Designing a nanobody against a putative addiction module antidote protein

The surface this nanobody covers has two parts: an extended stretch near the target's N-terminus, and a patch of helices with their adjoining loops. Both mix oily side chains with charged ones. The target is a putative addiction module antidote protein from Alphaproteobacteria, possibly just one domain of it.

Target sequence: MPIKTTKWNLEEHFTTPESQRALLDDALETGDAGHIANAIGIIARARGITEVAEQAGVTRMALYKGLTKDGDPKLSTVLGVLEALGYKLTAKAA

Starting nanobody: QVQLVESGGGLVQAGGSLRLSCAASGSFFVILNSGWYRQAPGKERELVAAITLERITKYADSVKGRFTISRDNAKNTVYLQMNSLKPEDTAVYYCNFDIVLEEDDEYYDADYWGKGTPVTVSS

Predicted complex (target, then binder):
Amino acid sequence: MPIKTTKWNLEEHFTTPESQRALLDDALETGDAGHIANAIGIIARARGITEVAEQAGVTRMALYKGLTKDGDPKLSTVLGVLEALGYKLTAKAA
Amino acid sequence: QVQLVESGGGLVQAGGSLRLSCAASGSFFVILNSGWYRQAPGKERELVAAITLERITKYADSVKGRFTISRDNAKNTVYLQMNSLKPEDTAVYYCNFDIVLEEDDEYYDADYWGKGTPVTVSS
Repeated sequence: MPIKTTKWNLEEHFTTPESQRALLDDALETGDAGHIANAIGIIARARGITEVAEQAGVTRMALYKGLTKDGDPKLSTVLGVLEALGYKLTAKAA
Repeated sequence: QVQLVESGGGLVQAGGSLRLSCAASGSFFVILNSGWYRQAPGKERELVAAITLERITKYADSVKGRFTISRDNAKNTVYLQMNSLKPEDTAVYYCNFDIVLEEDDEYYDADYWGKGTPVTVSS
């Protein structure tokens, strides 16, 4: 039996609304779908994946698998998650 | 039920390299956070390296720049590349997975530890 140890909470780096917004903005600036999905996933886990999934109308598993650099989530999922997080997607002219 | 397969340990001379792997097998699960912890005789288990589903990493100060953690989500495998090994790195290395399982439309959070992989670094 391994000796009990305190595990590191790896999501602590993005716990404030300001850090979360900066992360999202930085990812959006890349224009890379994987980076964007990954950033949204970090924020969703920091805020509580169960509640985000419920509000977005999708399963927890769909979010875990889709909101990473490896995922290719449907646009409807991305928009639902962003709305659950209190964000609206807009566009700026180049 | 999730099964873990560990590999990669052994005896190596100082300055050498080893690559540990820890693979999970089973159905309908996702590995969230994972990592390696190590325990030398008479010491407490300590974090070596950890990685999240989103690939955010953390390293103990004693291994930064020498060790690299990575994950392959298609294979459900986490790797620890250990370079420039020192005798102080001698320990049993335990992989750890935080896993979410889906069965019968229900979700289960589970914490899995490997059996331990001995690493010995000779001077």

Every structure and binding outcome here is a computer prediction, and none has been measured. Residues are numbered sequentially along each chain, not by an antibody scheme. Swaps are always in the binder, and each mutant is compared with the working design, the best one so far.

Problem: What do I56->Y in CDR2 + V100->Q in CDR3 do to the starting nanobody?

Solution: Predicted affinity falls. I56 lay against target F14 and I42, and V100 against target Y64. The mutant cannot be placed reliably, so its contacts are unknown, but extra bulk or polarity may suit these oily spots poorly.

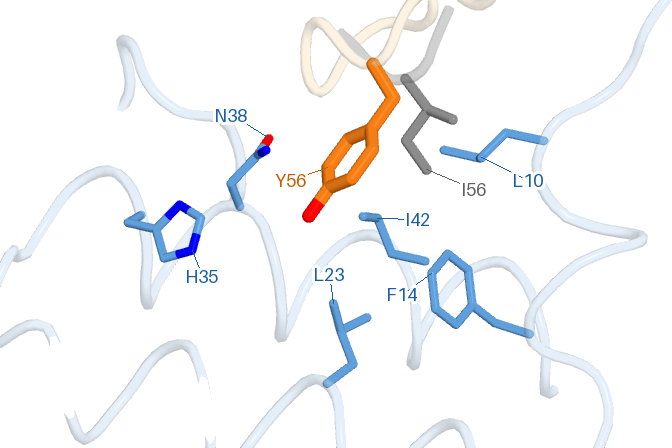
I56->Y near target F14 and I42, with the old side chain gray, the new one orange and target residues blue. The close-ups each come from a single predicted structure, whose polar contacts are dashed; only those that persist from model to model count as bonds in the text.

Problem: How does I56->L + D98->E, in CDR2 and CDR3, compare?

Solution: It is expected to be a stronger binder. Leucine keeps target F14 and I42 and adds H13, while the longer E98 preserves the salt bridge to target K7. Both swaps retain their chemistry and may refine the fit. This becomes the working design.

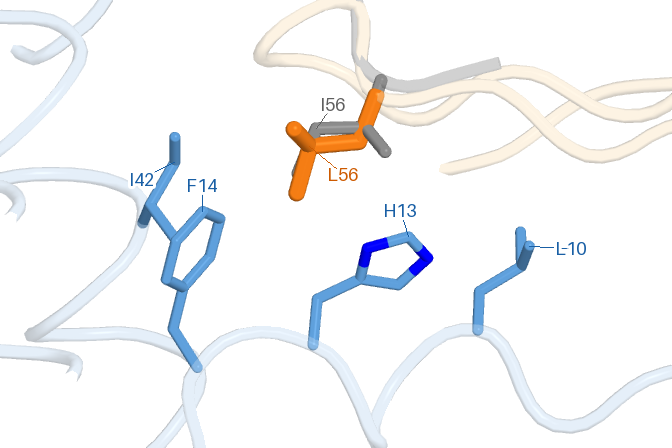
I56->L beside target H13, F14 and I42.

Problem: What follows from N33->R in CDR1 + E54->N in CDR2?

Solution: Predicted affinity drops sharply, and no dependable pose emerges. N33 hydrogen-bonded to target R45, and E54 formed a salt bridge with it. Removing an acid and adding a base beside that arginine is plausibly unfavorable.

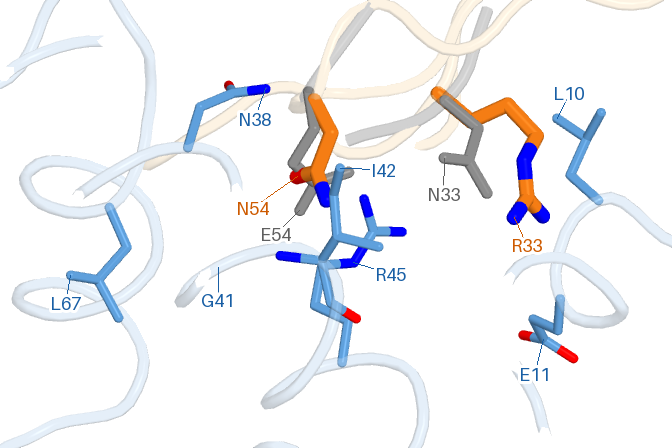
E54->N + N33->R, overlaid on the earlier design's pose, near target N38, I42 and R45.

Problem: What about E54->D + V100->A?

Solution: The mutant ranks far lower, with its placement uncertain. E54 lay along target N38, G41 and I42, and V100 against target M61 and Y64. Both side chains shrink, so keeping the charge may not make up for lost reach.

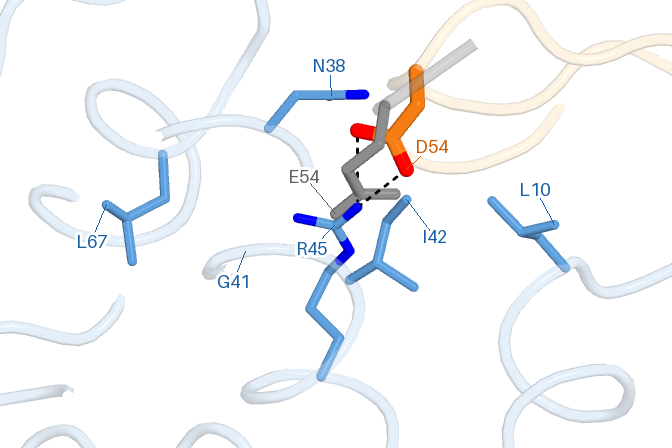
E54->D near target N38, G41, I42 and R45.

Problem: Where does L32->I in CDR1 + E54->Y rank?

Solution: Predicted affinity rises. I32 meets target Y64 as leucine did. Y54 gives up the salt bridge but keeps the backbone hydrogen bond to target N38, lies against N38, G41, I42, R45 and T68, and hydrogen-bonds to the G41 backbone. That broad fit may outweigh the lost charge pairing and N33's lost bond to target R45. Binder L56 also trades target H13 for E11. Both swaps are kept.

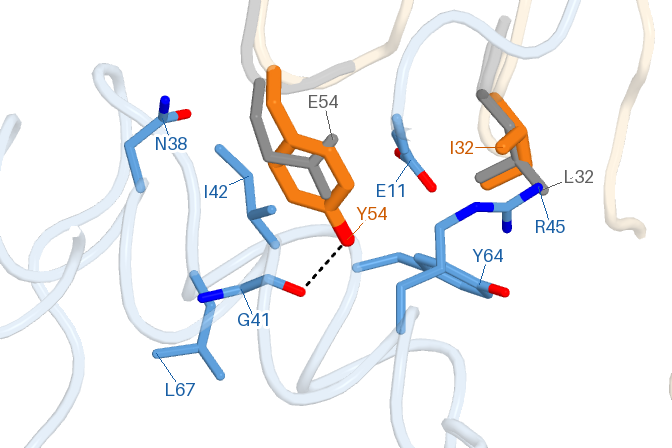
E54->Y + L32->I among target N38, G41, I42, R45 and Y64.

Problem: What is the effect of Y59->V in CDR2 + Y107->E in CDR3?

Solution: The pair is expected to enhance affinity. Position 59 only grazes target W8 either way. Y107 rested on target M61, whereas E107 forms a salt bridge with R60 and hydrogen-bonds to the backbone of R60 and M61. Those bonds are the likelier cause, though binder A60 also gains target W8 and V100 gains target R60. The working design takes both swaps.

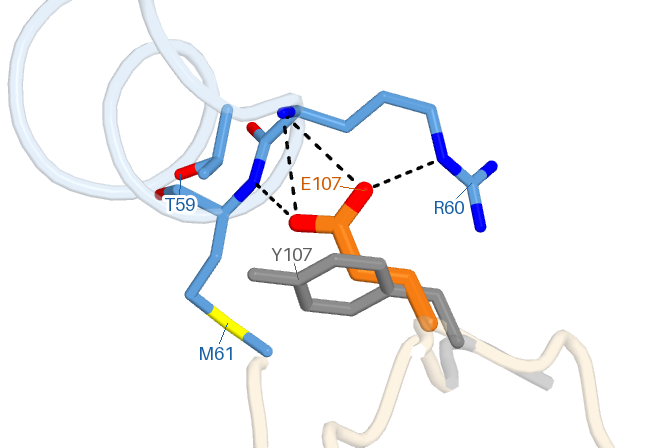
Y107->E beside target T59, R60 and M61.

Problem: How does R55->N + K58->Y, both in CDR2, fare?

Solution: It is expected to be a weaker binder. Neutral N55 loses the salt bridge to target D70, and Y58 holds target L10 but lets go of W8. New contacts elsewhere, including a salt bridge from binder D111 to target K4, apparently do not compensate.

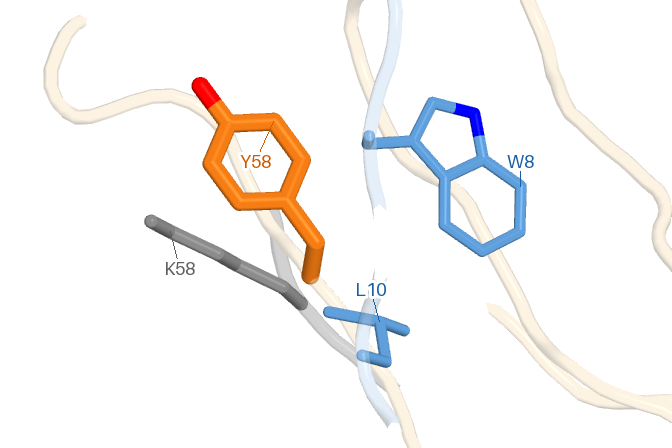
K58->Y next to target W8 and L10.

Problem: What happens with L56->M + D111->S, the latter in CDR3?

Solution: Predicted affinity falls steeply. M56 keeps target L10 and F14 and exchanges E11 for I42, while S111 loses a marginal contact with target K7. Binder A50, Y54 and A60 each lose a contact too, but these modest changes hardly explain so large a fall.

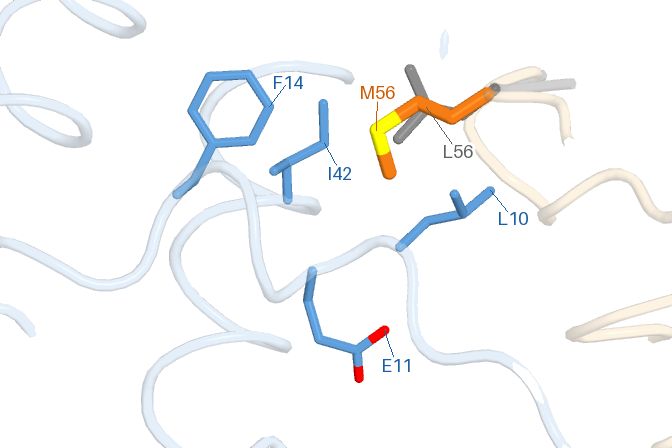
L56->M among target L10, E11, F14 and I42.

Problem: What do V30->Y in CDR1 + Y54->S do?

Solution: They are expected to reduce affinity greatly, and the binder finds no trustworthy pose. V30 nestled against target M61, Y64 and K65, where a ring may be too big. Serine probably cannot cover the surface Y54 did.

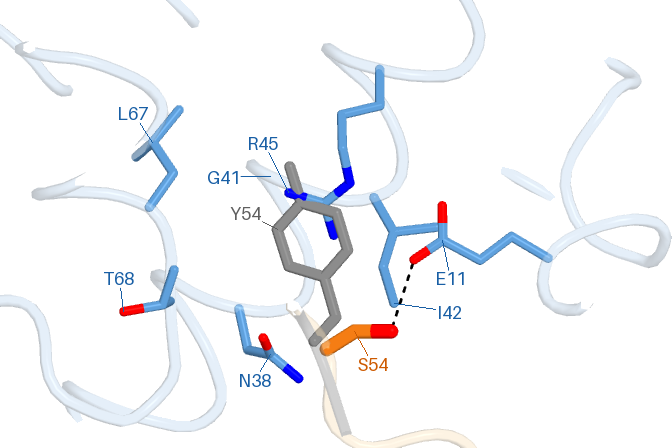
Y54->S near target N38, G41, I42 and R45.

Problem: How about A50->D in CDR2 + Y108->T in CDR3?

Solution: Predicted affinity is essentially unchanged. D50 keeps target W8 and L10 and adds a salt bridge to K7, but binder N96 loses its bond to that lysine and W113 loses target T5. Gains and losses may cancel. Position 108 only skims target R60 in either form. The working design stays as it is.

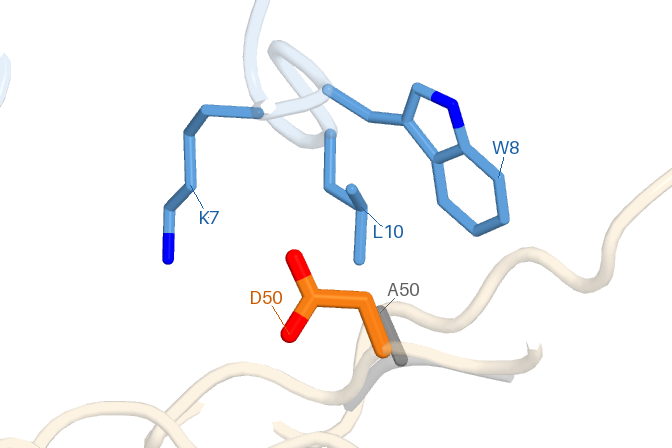
A50->D beside target K7, W8 and L10.

Problem: What comes of Y54->V + E107->Y?

Solution: This is expected to be a much weaker binder, with no reliable pose. Valine lacks the ring and hydroxyl Y54 offered the target helix around G41, and tyrosine cannot form E107's salt bridge to target R60. Either loss could be responsible.

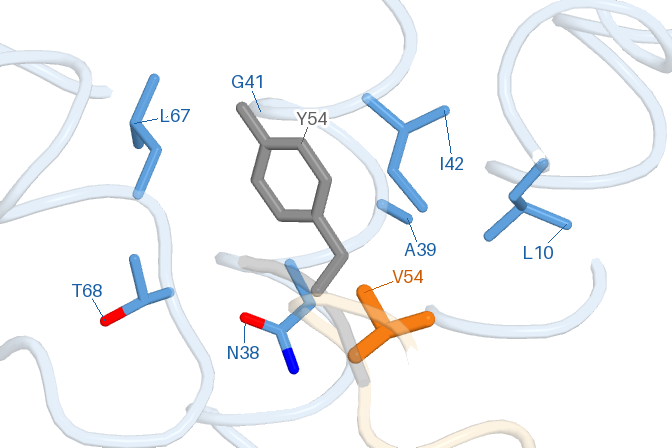
Y54->V near target N38, G41, I42 and T68.

Problem: Where does F29->Y in CDR1 + A50->L leave the design?

Solution: It ranks lower. Y29 firms up a faint contact with target M61 and gains a backbone hydrogen bond with K65, which binder V30 no longer touches. L50 loses target L10, and binder L47 and K58 lose target W8, perhaps because leucine crowds them.

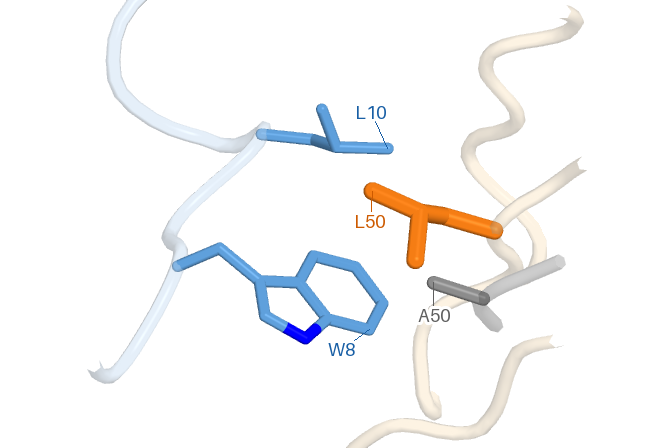
A50->L next to target W8 and L10.

Problem: What is predicted for V100->I + D111->G?

Solution: Computed affinity drops a long way. I100 meets target M61 instead of R60 and Y64, and G111 has no side chain to offer target K7. Binder N73 also loses its hydrogen bond to target D70, hinting at a wider shift.

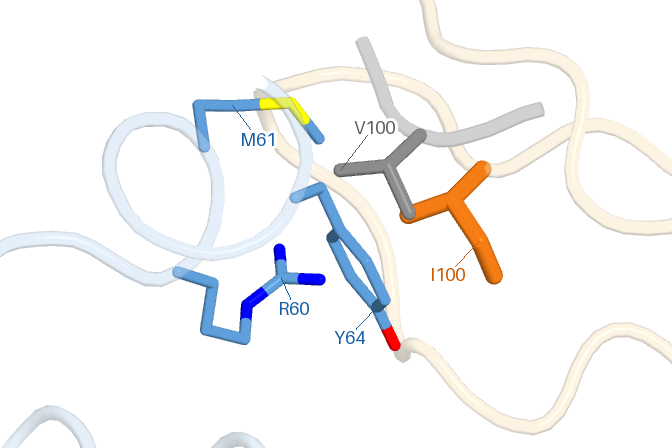
V100->I among target R60, M61 and Y64.

Problem: How does L53->Y in CDR2 + V100->H rank?

Solution: Far lower. Y53 keeps target Y64 and T68, and H100 adds M61 to R60 and Y64. Yet binder E107 loses its salt bridge to target R60, N73 loses target D70, and Y54 loses target T68. The larger rings may displace these contacts, which a new salt bridge from binder K58 to target E12 does not seem to offset.

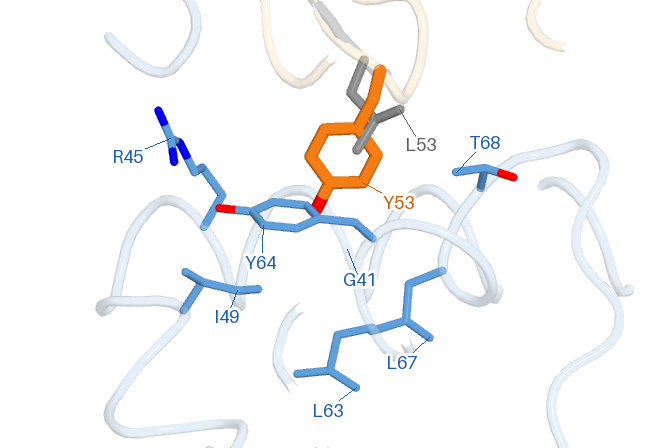
L53->Y near target Y64, L67 and T68.

Problem: What does K58->R + D111->S do?

Solution: The pair is expected to reduce affinity. R58 merely brushes target W8 and L10, where lysine sat firmly, so charge alone seems insufficient. S111 leaves target K7, and binder N96 and E98 lose their bonds to it as well.

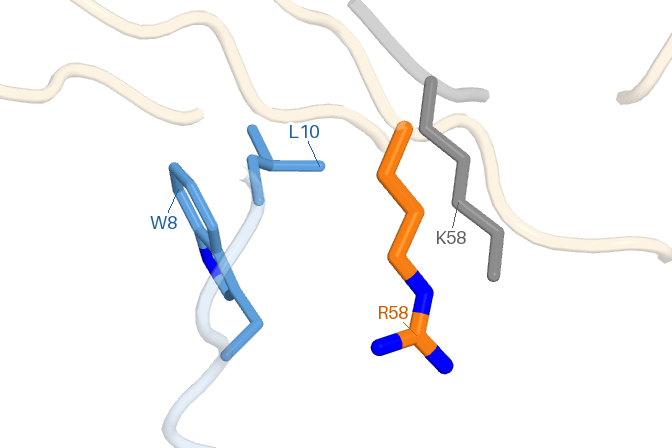
K58->R beside target W8 and L10.

Problem: What results from Y54->H + D111->W?

Solution: The mutant ranks much lower. H54 keeps tyrosine's neighbors but hydrogen-bonds to the backbone of target L67 instead of G41. W111 leans on target K7 without an opposing charge, and binder N96 loses its bond there. Binder A50 and A60 also lose target L10 and W8, respectively. Neither swap can be singled out.

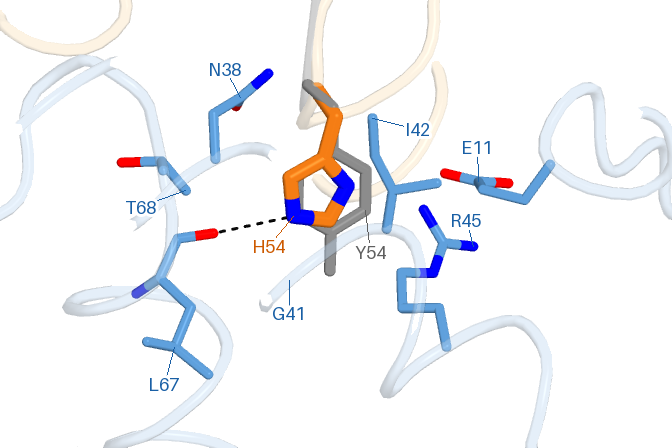
Y54->H among target N38, G41, R45 and L67.

The best design overall carries L32->I + E54->Y + I56->L + Y59->V + D98->E + Y107->E. Its predicted affinity is far above the start's, and its interface is modelled with confidence.

Final nanobody: QVQLVESGGGLVQAGGSLRLSCAASGSFFVIINSGWYRQAPGKERELVAAITLYRLTKVADSVKGRFTISRDNAKNTVYLQMNSLKPEDTAVYYCNFEIVLEEDDEEYDADYWGKGTPVTVSS

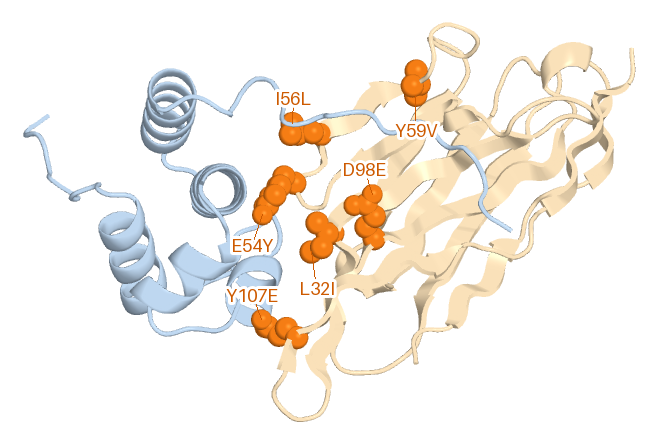
The final complex, with the target pale blue, the binder pale orange and side chains that differ from the start as orange spheres.

What does this target want? Since swaps came in pairs, each preference is an inference. The predictions favor tyrosine at binder position 54, spanning target N38, G41, I42, R45 and T68, and leucine at 56 against target L10 and F14. Around target Y64 they favor aliphatic side chains at binder positions 30, 32, 53 and 100. Target W8 and L10 suit lysine at binder 58 and a small residue at 50, where aspartate is tolerated.

They also favor matched charges: binder E107 and D109 facing target R60, binder E98 with the hydrogen-bonding N96 at target K7, and binder R55 at target D70. They argue against smaller residues at binder 54, added rings at 30 or 53, and replacing V100 or D111. Every mutant that replaces either of those two ranks lower, even though D111 makes little direct contact.